# Editing a minibinder against the chemotaxis protein CheW

The target was CheW from Novosphingopyxis: MRDLYLVAHIAGTQVAICTQEVESVVSVGEVVPIPAAPRRVAGMFALRSRVVTLIDPTWMVTGKHSRAEEGATAIVAEVGGHVYGFIAEAVEDVVTIPTDWIREAGGIASGWSDLAVGVATMEDRTLLVVRLENFITAPRRLAA

The starting minibinder: MELILEIITRSGTTFELFRVTDENGDDRYYIVETDPDGDESVVYDPRSSSRAWRAFRRLARAR

All structures and changes in binding described here come from computation, not from measurement.

## Step 1: I7W + N24Q

I7W + N24Q was expected to make little difference to binding. The binder could not be placed reliably on CheW either before or after, so no contacts explained the result. The starting sequence remained the working design.

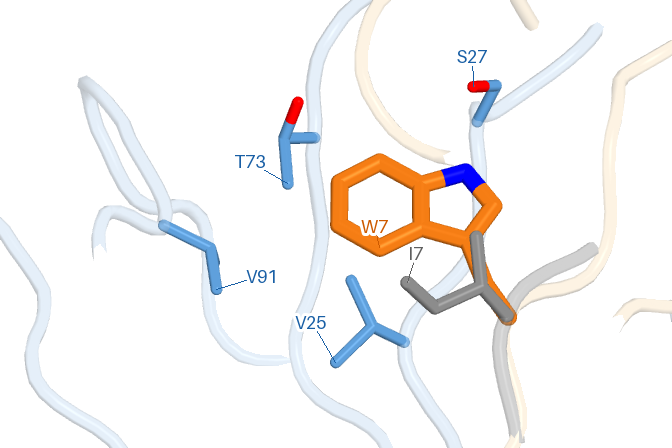
I7W beside target V25, S27, T73 and V91, with the old side chain in gray, the new one in orange and target residues in blue. Only one of the repeated predictions is pictured each time, with dashes for its possible hydrogen bonds; the description keeps to bonds found in a majority of the models.

## Step 2: M1P + I7W + S49T

M1P + I7W + S49T was expected to help, and became the working design. The binder now settled into a defined position. W7, on its first strand, lay against target V25 and V91, while T49, on its helix, met target L4 and V94. P1 had no lasting contact. A broad indole ring suits a pair of valines, but W7 had not been enough in step 1, so the gain could only be assigned to the combination.

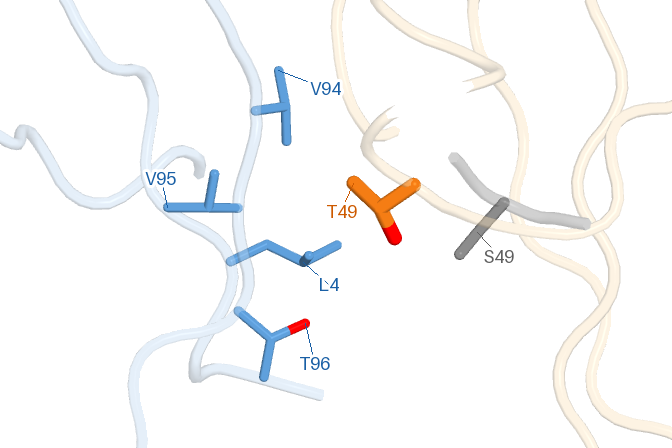
S49T near target L4, V94, V95 and T96, with the old binder laid onto the new pose.

## Step 3: I8L + W53M

The expected effect of I8L + W53M was neutral, and neither replacement was kept. Like I8, L8 formed backbone hydrogen bonds with target V25 and S27, the pairing typical of neighboring β-strands. Its side chain stayed on target V26 but traded L47 for R48.

On the helix, W53 had covered target L6 and V91 through V94, with a hydrogen bond to the E92 backbone. M53 reached only V94, and binder T49 left target L4. A new salt bridge between binder D27 and target R2 may have offset these losses.

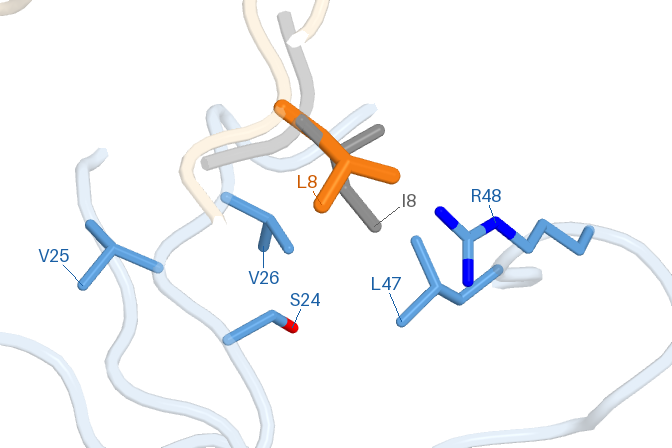
I8L among target S24, V25, V26, L47 and R48.

## Step 4: E2P + I4F

E2P + I4F was expected to hurt and was dropped. On the first strand, E2 had made no stable contact, while I4 had rested on target L4 and T19. The variant had no dependable placement. Proline lacks a backbone NH and can disrupt a strand, and phenylalanine may have been too bulky, but the two effects could not be separated.

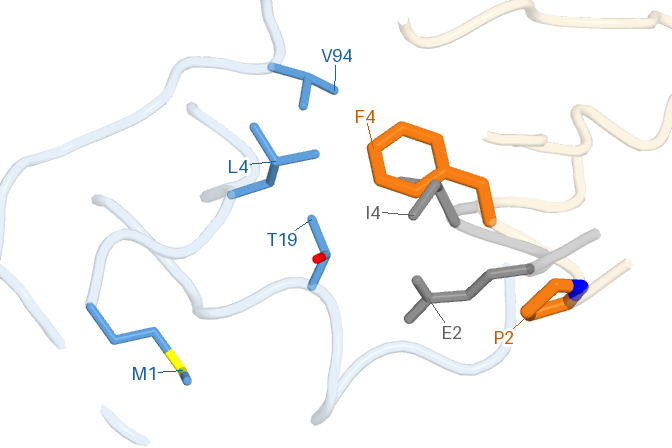
E2P + I4F with target M1, L4, T19 and V94.

## Step 5: L5F + E6M + R10K

Binding was expected to suffer from L5F + E6M + R10K, so the working design stood. Binder L5 had nestled against target V22 and V25. E6 had paired with the V25 backbone and formed a salt bridge to target R48, and R10, in the following loop, had formed another to target E70. After the replacements, the binder's position became uncertain. Crowding by F5 or altered charge pairing might have contributed.

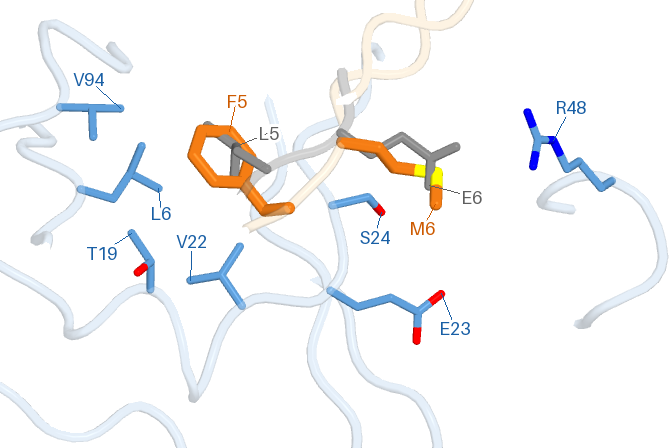
L5F + E6M near target L6, T19, V22, E23, S24, R48 and V94.

## Step 6: E6R + W53F

E6R + W53F was expected to help binding and was carried forward. R6 gave up the salt bridge to target R48, but preserved the contact with S24 and the backbone pairing with V25, and added a hydrogen bond to the E23 backbone. Target R48 found new hydrogen-bond partners in binder T14 and the G12 backbone.

The smaller ring of F53 still covered target V91 through V94, though it lost L6 and the hydrogen bond to E92. Binder I4 also left target T19, and T49 left target L4. Neither replacement could be credited alone, but the R48 salt bridge and the indole at 53 both appeared dispensable.

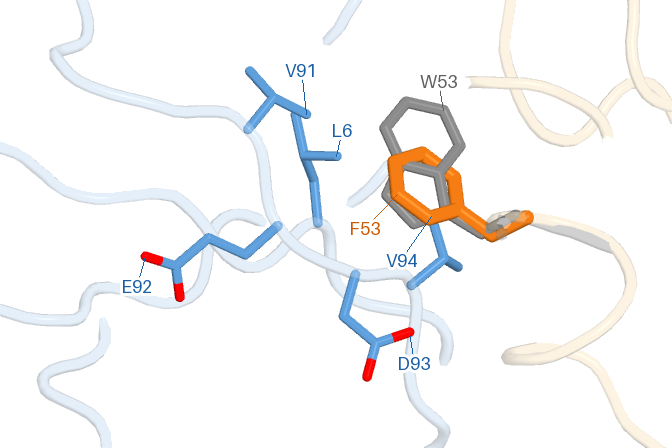
W53F against target L6, V91, E92, D93 and V94.

## Step 7: I4S

On its own, I4S was expected to hurt, and I4 stayed. The isoleucine had packed against target L4, whereas serine only grazed L4 and T19. A new contact between binder L5 and target L6 did not compensate. A small polar side chain probably left this hydrophobic spot poorly covered.

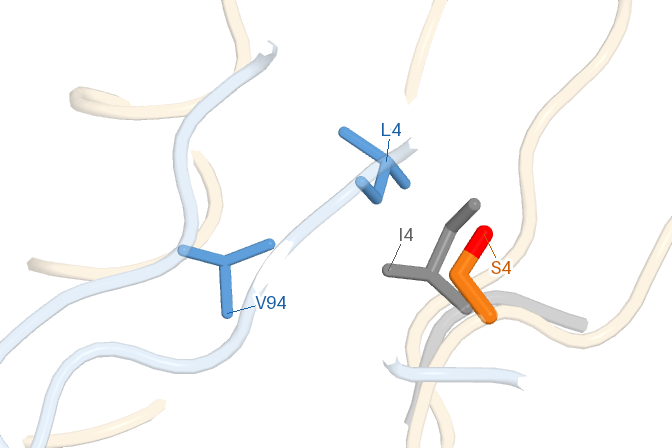
I4S beside target L4 and V94.

## Step 8: W7N + F53M

W7N + F53M was expected to hurt badly and was discarded. It removed the binder's rings from target V25 and V91 on one side and V91 through V94 on the other, and no reliable binding position remained. Methionine at 53 had been tolerated in step 3, which cast suspicion on the small, polar N7, although the surrounding sequence differed.

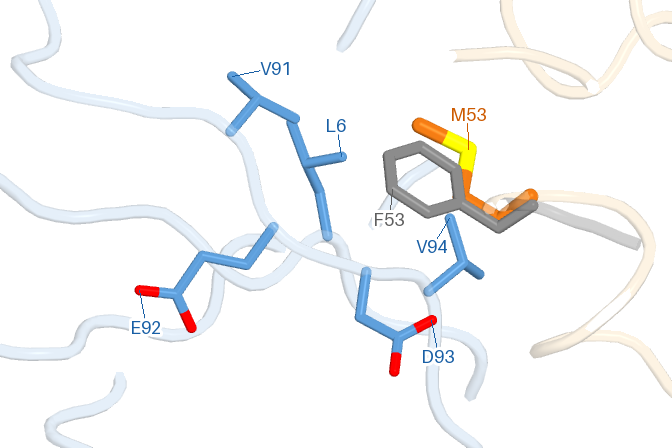
F53M with target L6, V91, E92, D93 and V94.

## Step 9: R61L

R61L was expected to help, and it joined the working design. Neither arginine nor leucine at this position near the end of the helix touched CheW consistently, so the contacts did not explain the gain.

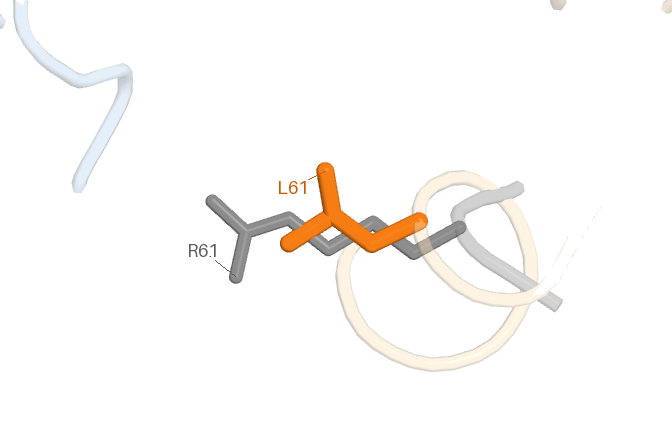
R61L, with no target residue close enough to be drawn.

## Step 10: R10I + T14R + F53Y

R10I + T14R + F53Y was expected to hurt considerably and was not retained. I10 stayed on target S27 but lost the contact with G71 and the salt bridge to E70. On the second strand, T14 had hydrogen-bonded to target R48; R14 instead put a positive charge beside it, and the bond from binder G12 disappeared too.

Y53 kept the contacts of F53 and added a hydrogen bond to the target V91 backbone, while binder W7 shifted from V91 to T73. Repulsion between the arginines was a plausible cause, though it was not tested alone.

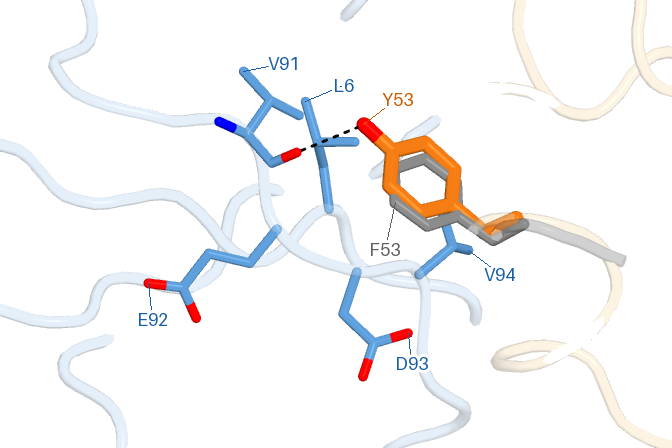
F53Y beside target L6, V91, E92, D93 and V94.

## Step 11: T9A + R10L

The pair T9A + R10L was expected to help and was adopted. A9, like T9, only brushed target S27. L10 packed against S27 and gave up the arginine's contacts with E70 and G71. The contacts offered no clear reason for the gain, but the E70 salt bridge seemed unnecessary, making its loss a less likely explanation for step 10.

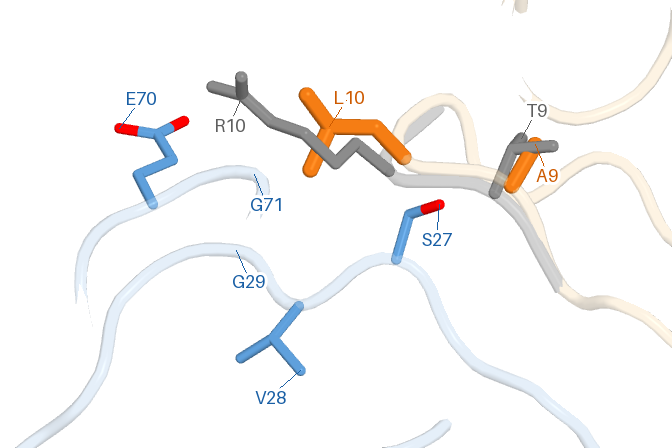
T9A + R10L near target S27, V28, G29, E70 and G71.

## Step 12: L5F + I8Q + F53M

L5F + I8Q + F53M was expected to hurt severely, leaving the working design unchanged. Binder L5 had touched target V25, I8 had lain against V26, L47 and R48, and F53 had covered V91 through V94. The variant could not be positioned with any certainty. Polar glutamine probably suited V26 and L47 poorly, but L5F and F53M had each appeared in an earlier setback and might have shared responsibility.

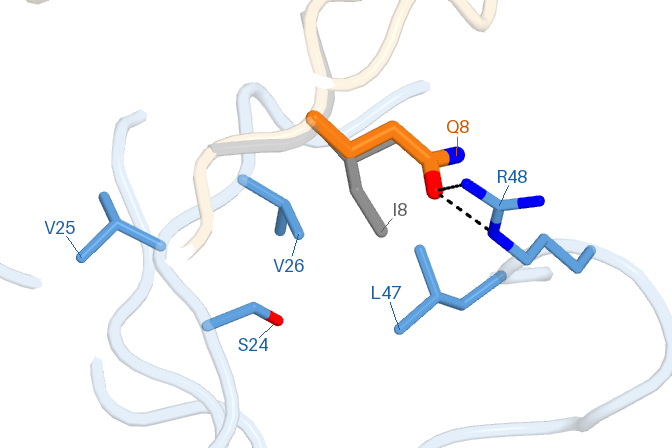
I8Q among target S24, V25, V26, L47 and R48.

## Step 13: E2S + R57Y

E2S + R57Y was expected to do substantial harm and was set aside. Binder E2 had by now come to rest on target M1, a contact S2 did not maintain. From the helix, R57 had donated a hydrogen bond to the target V91 backbone, while Y57 scarcely reached that residue. A rigid ring may have been a poor substitute for arginine's long, flexible donor.

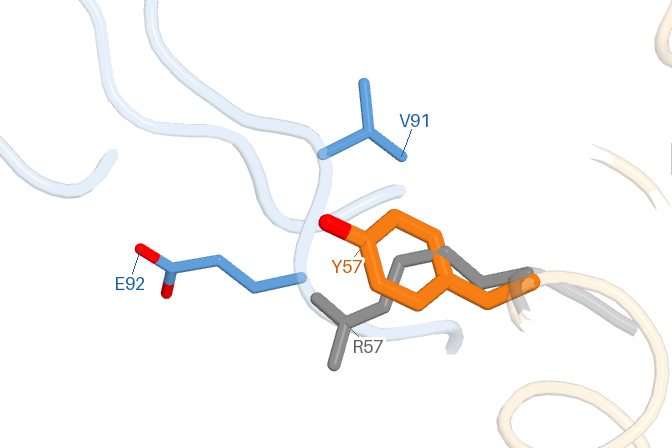
R57Y beside target V91 and E92.

## Step 14: Y29W + P46S + T49S

Y29W + P46S + T49S was expected to help, and all three replacements were kept. On the third strand, W29 reached target L4, where Y29 had made no regular contact. Position 46 stayed off the target, and the return to S49 reduced packing on V94 to a light touch of D93 and V94. Binder W7 gained target V26 and F53 gained L6, while L5 left V25. Wider hydrophobic coverage may have supplied the benefit, and T49 was evidently not essential.

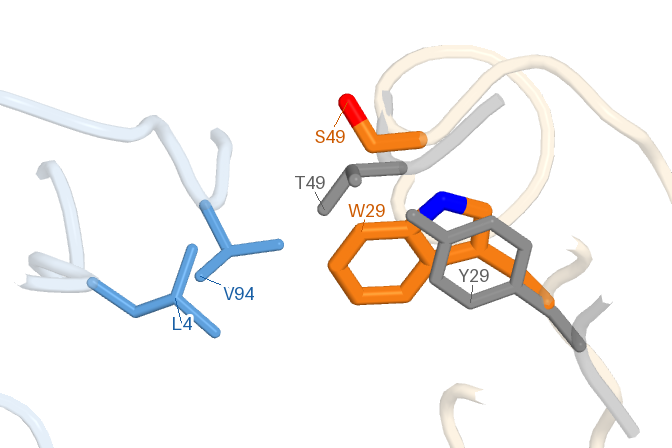
Y29W + T49S with target L4 and V94.

## Step 15: R57S

The single replacement R57S was expected to hurt, so R57 remained. Serine exchanged the hydrogen bond to the target V91 backbone for one to the E92 backbone, and touched D93. The binder shifted: L10 gained target V28, F53 gained L4 and L61 gained L6, but W7 lost V91 and its hydrogen bond to S27, and T14 lost its bond to R48. Arginine's reach may have helped hold the more favorable arrangement.

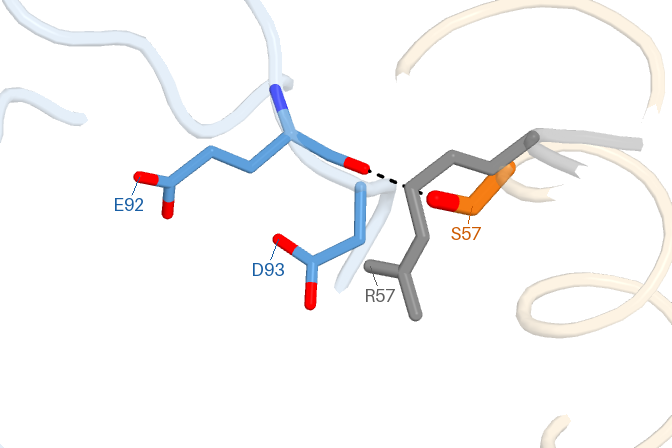
R57S near target E92 and D93, with the old binder laid onto the new pose.

## Step 16: T14I + R19L + I31V

T14I + R19L + I31V was expected to help and gave the next working design. On the second strand, R19 had only skimmed target L4, whereas L19 packed against target R2. Leucine can lie along an arginine's aliphatic stem without repelling its charge, which may have contributed. I14 gave up the hydrogen bond to target R48, and binder I8 also left R48, while I4 regained target T19. Position 31 stayed clear of CheW.

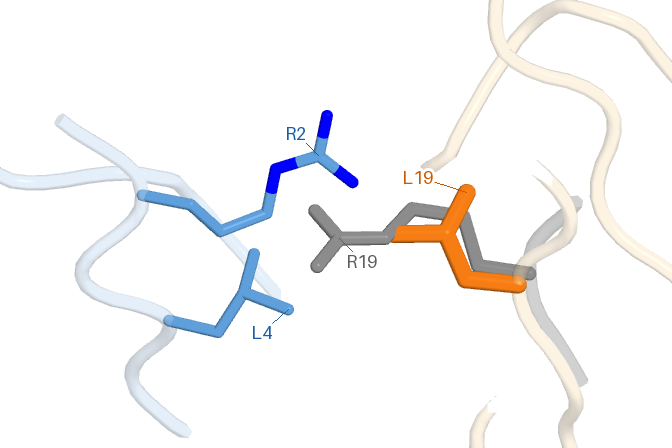
R19L beside target R2 and L4.

## Step 17: W7I + R57A + L61R

W7I + R57A + L61R was expected to hurt greatly and was rejected. W7 had spanned target V25, V26, T73 and V91 and hydrogen-bonded to S27; I7 touched only V25. A57 lost the bond to the V91 backbone, and R61 lost leucine's faint contact with S27 and T73. Binder L5, W29 and S50 also parted from target T19, V94 and D93, respectively. Steps 9 and 15 had already favored L61 and R57, so the damage could not be laid on W7I alone.

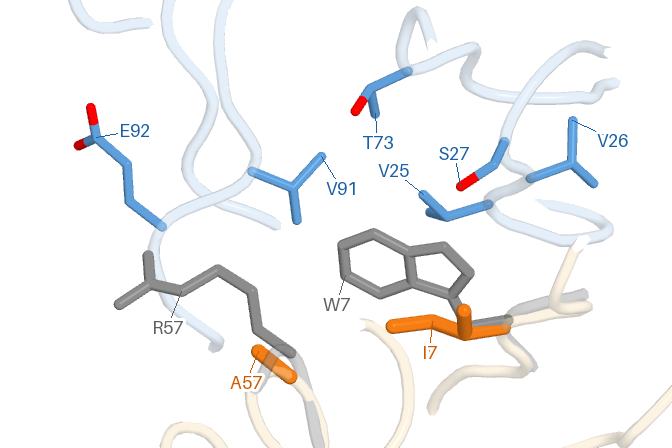
W7I + R57A with target V25, V26, S27, T73, V91 and E92.

## What CheW asks of a binder

The best design came from step 16 and was predicted to bind far better than the start, with a well-defined interface: PELILRWIALSGTIFELFLVTDENGDDRWYVVETDPDGDESVVYDSRSSSRAFRAFRRLALAR

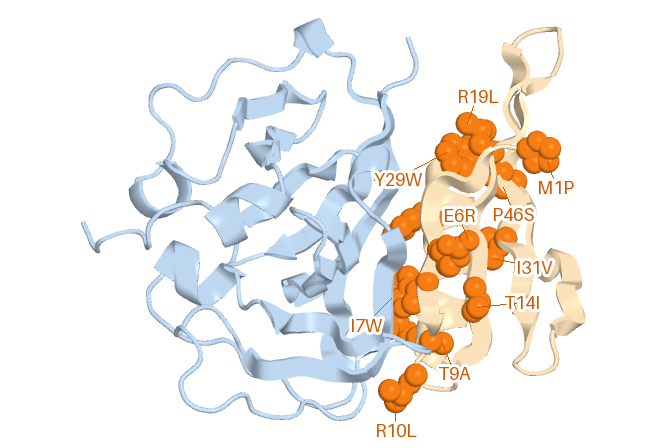
The final complex, with CheW in pale blue, the binder in pale orange and side chains that differ from the start as orange spheres.

The predictions favored a binder strand paired with target V25 and S27 through the backbones of R6 and I8. Its side chains were mostly hydrophobic: I4 on target L4 and T19, L5 on T19 and V22, I8 on V26 and L47, and a large aromatic, W7, across V25, V26, T73 and V91. L10 followed on target S27.

On the helix, they favored F53 over target L6 and V91 through V94, and the long donor R57 at the V91 backbone. S49 and S50 added hydrogen bonds to the V94 backbone and D93, while L61 was preferred for reasons the contacts left open. Binder W29 covered target L4 and V94, and L19 and the acidic D27 met target R2.

The clearest things to avoid, each predicted to hurt when tested alone, were serine at binder positions 4 and 57. Combined replacements also argued, less directly, against smaller residues at 7, a polar residue at 8, phenylalanine at 4 or 5, proline in the first strand and a positive charge at 14 facing target R48. Salt bridges to target R48 and E70 were expendable in these predictions, while strand pairing and hydrophobic coverage persisted through every improvement.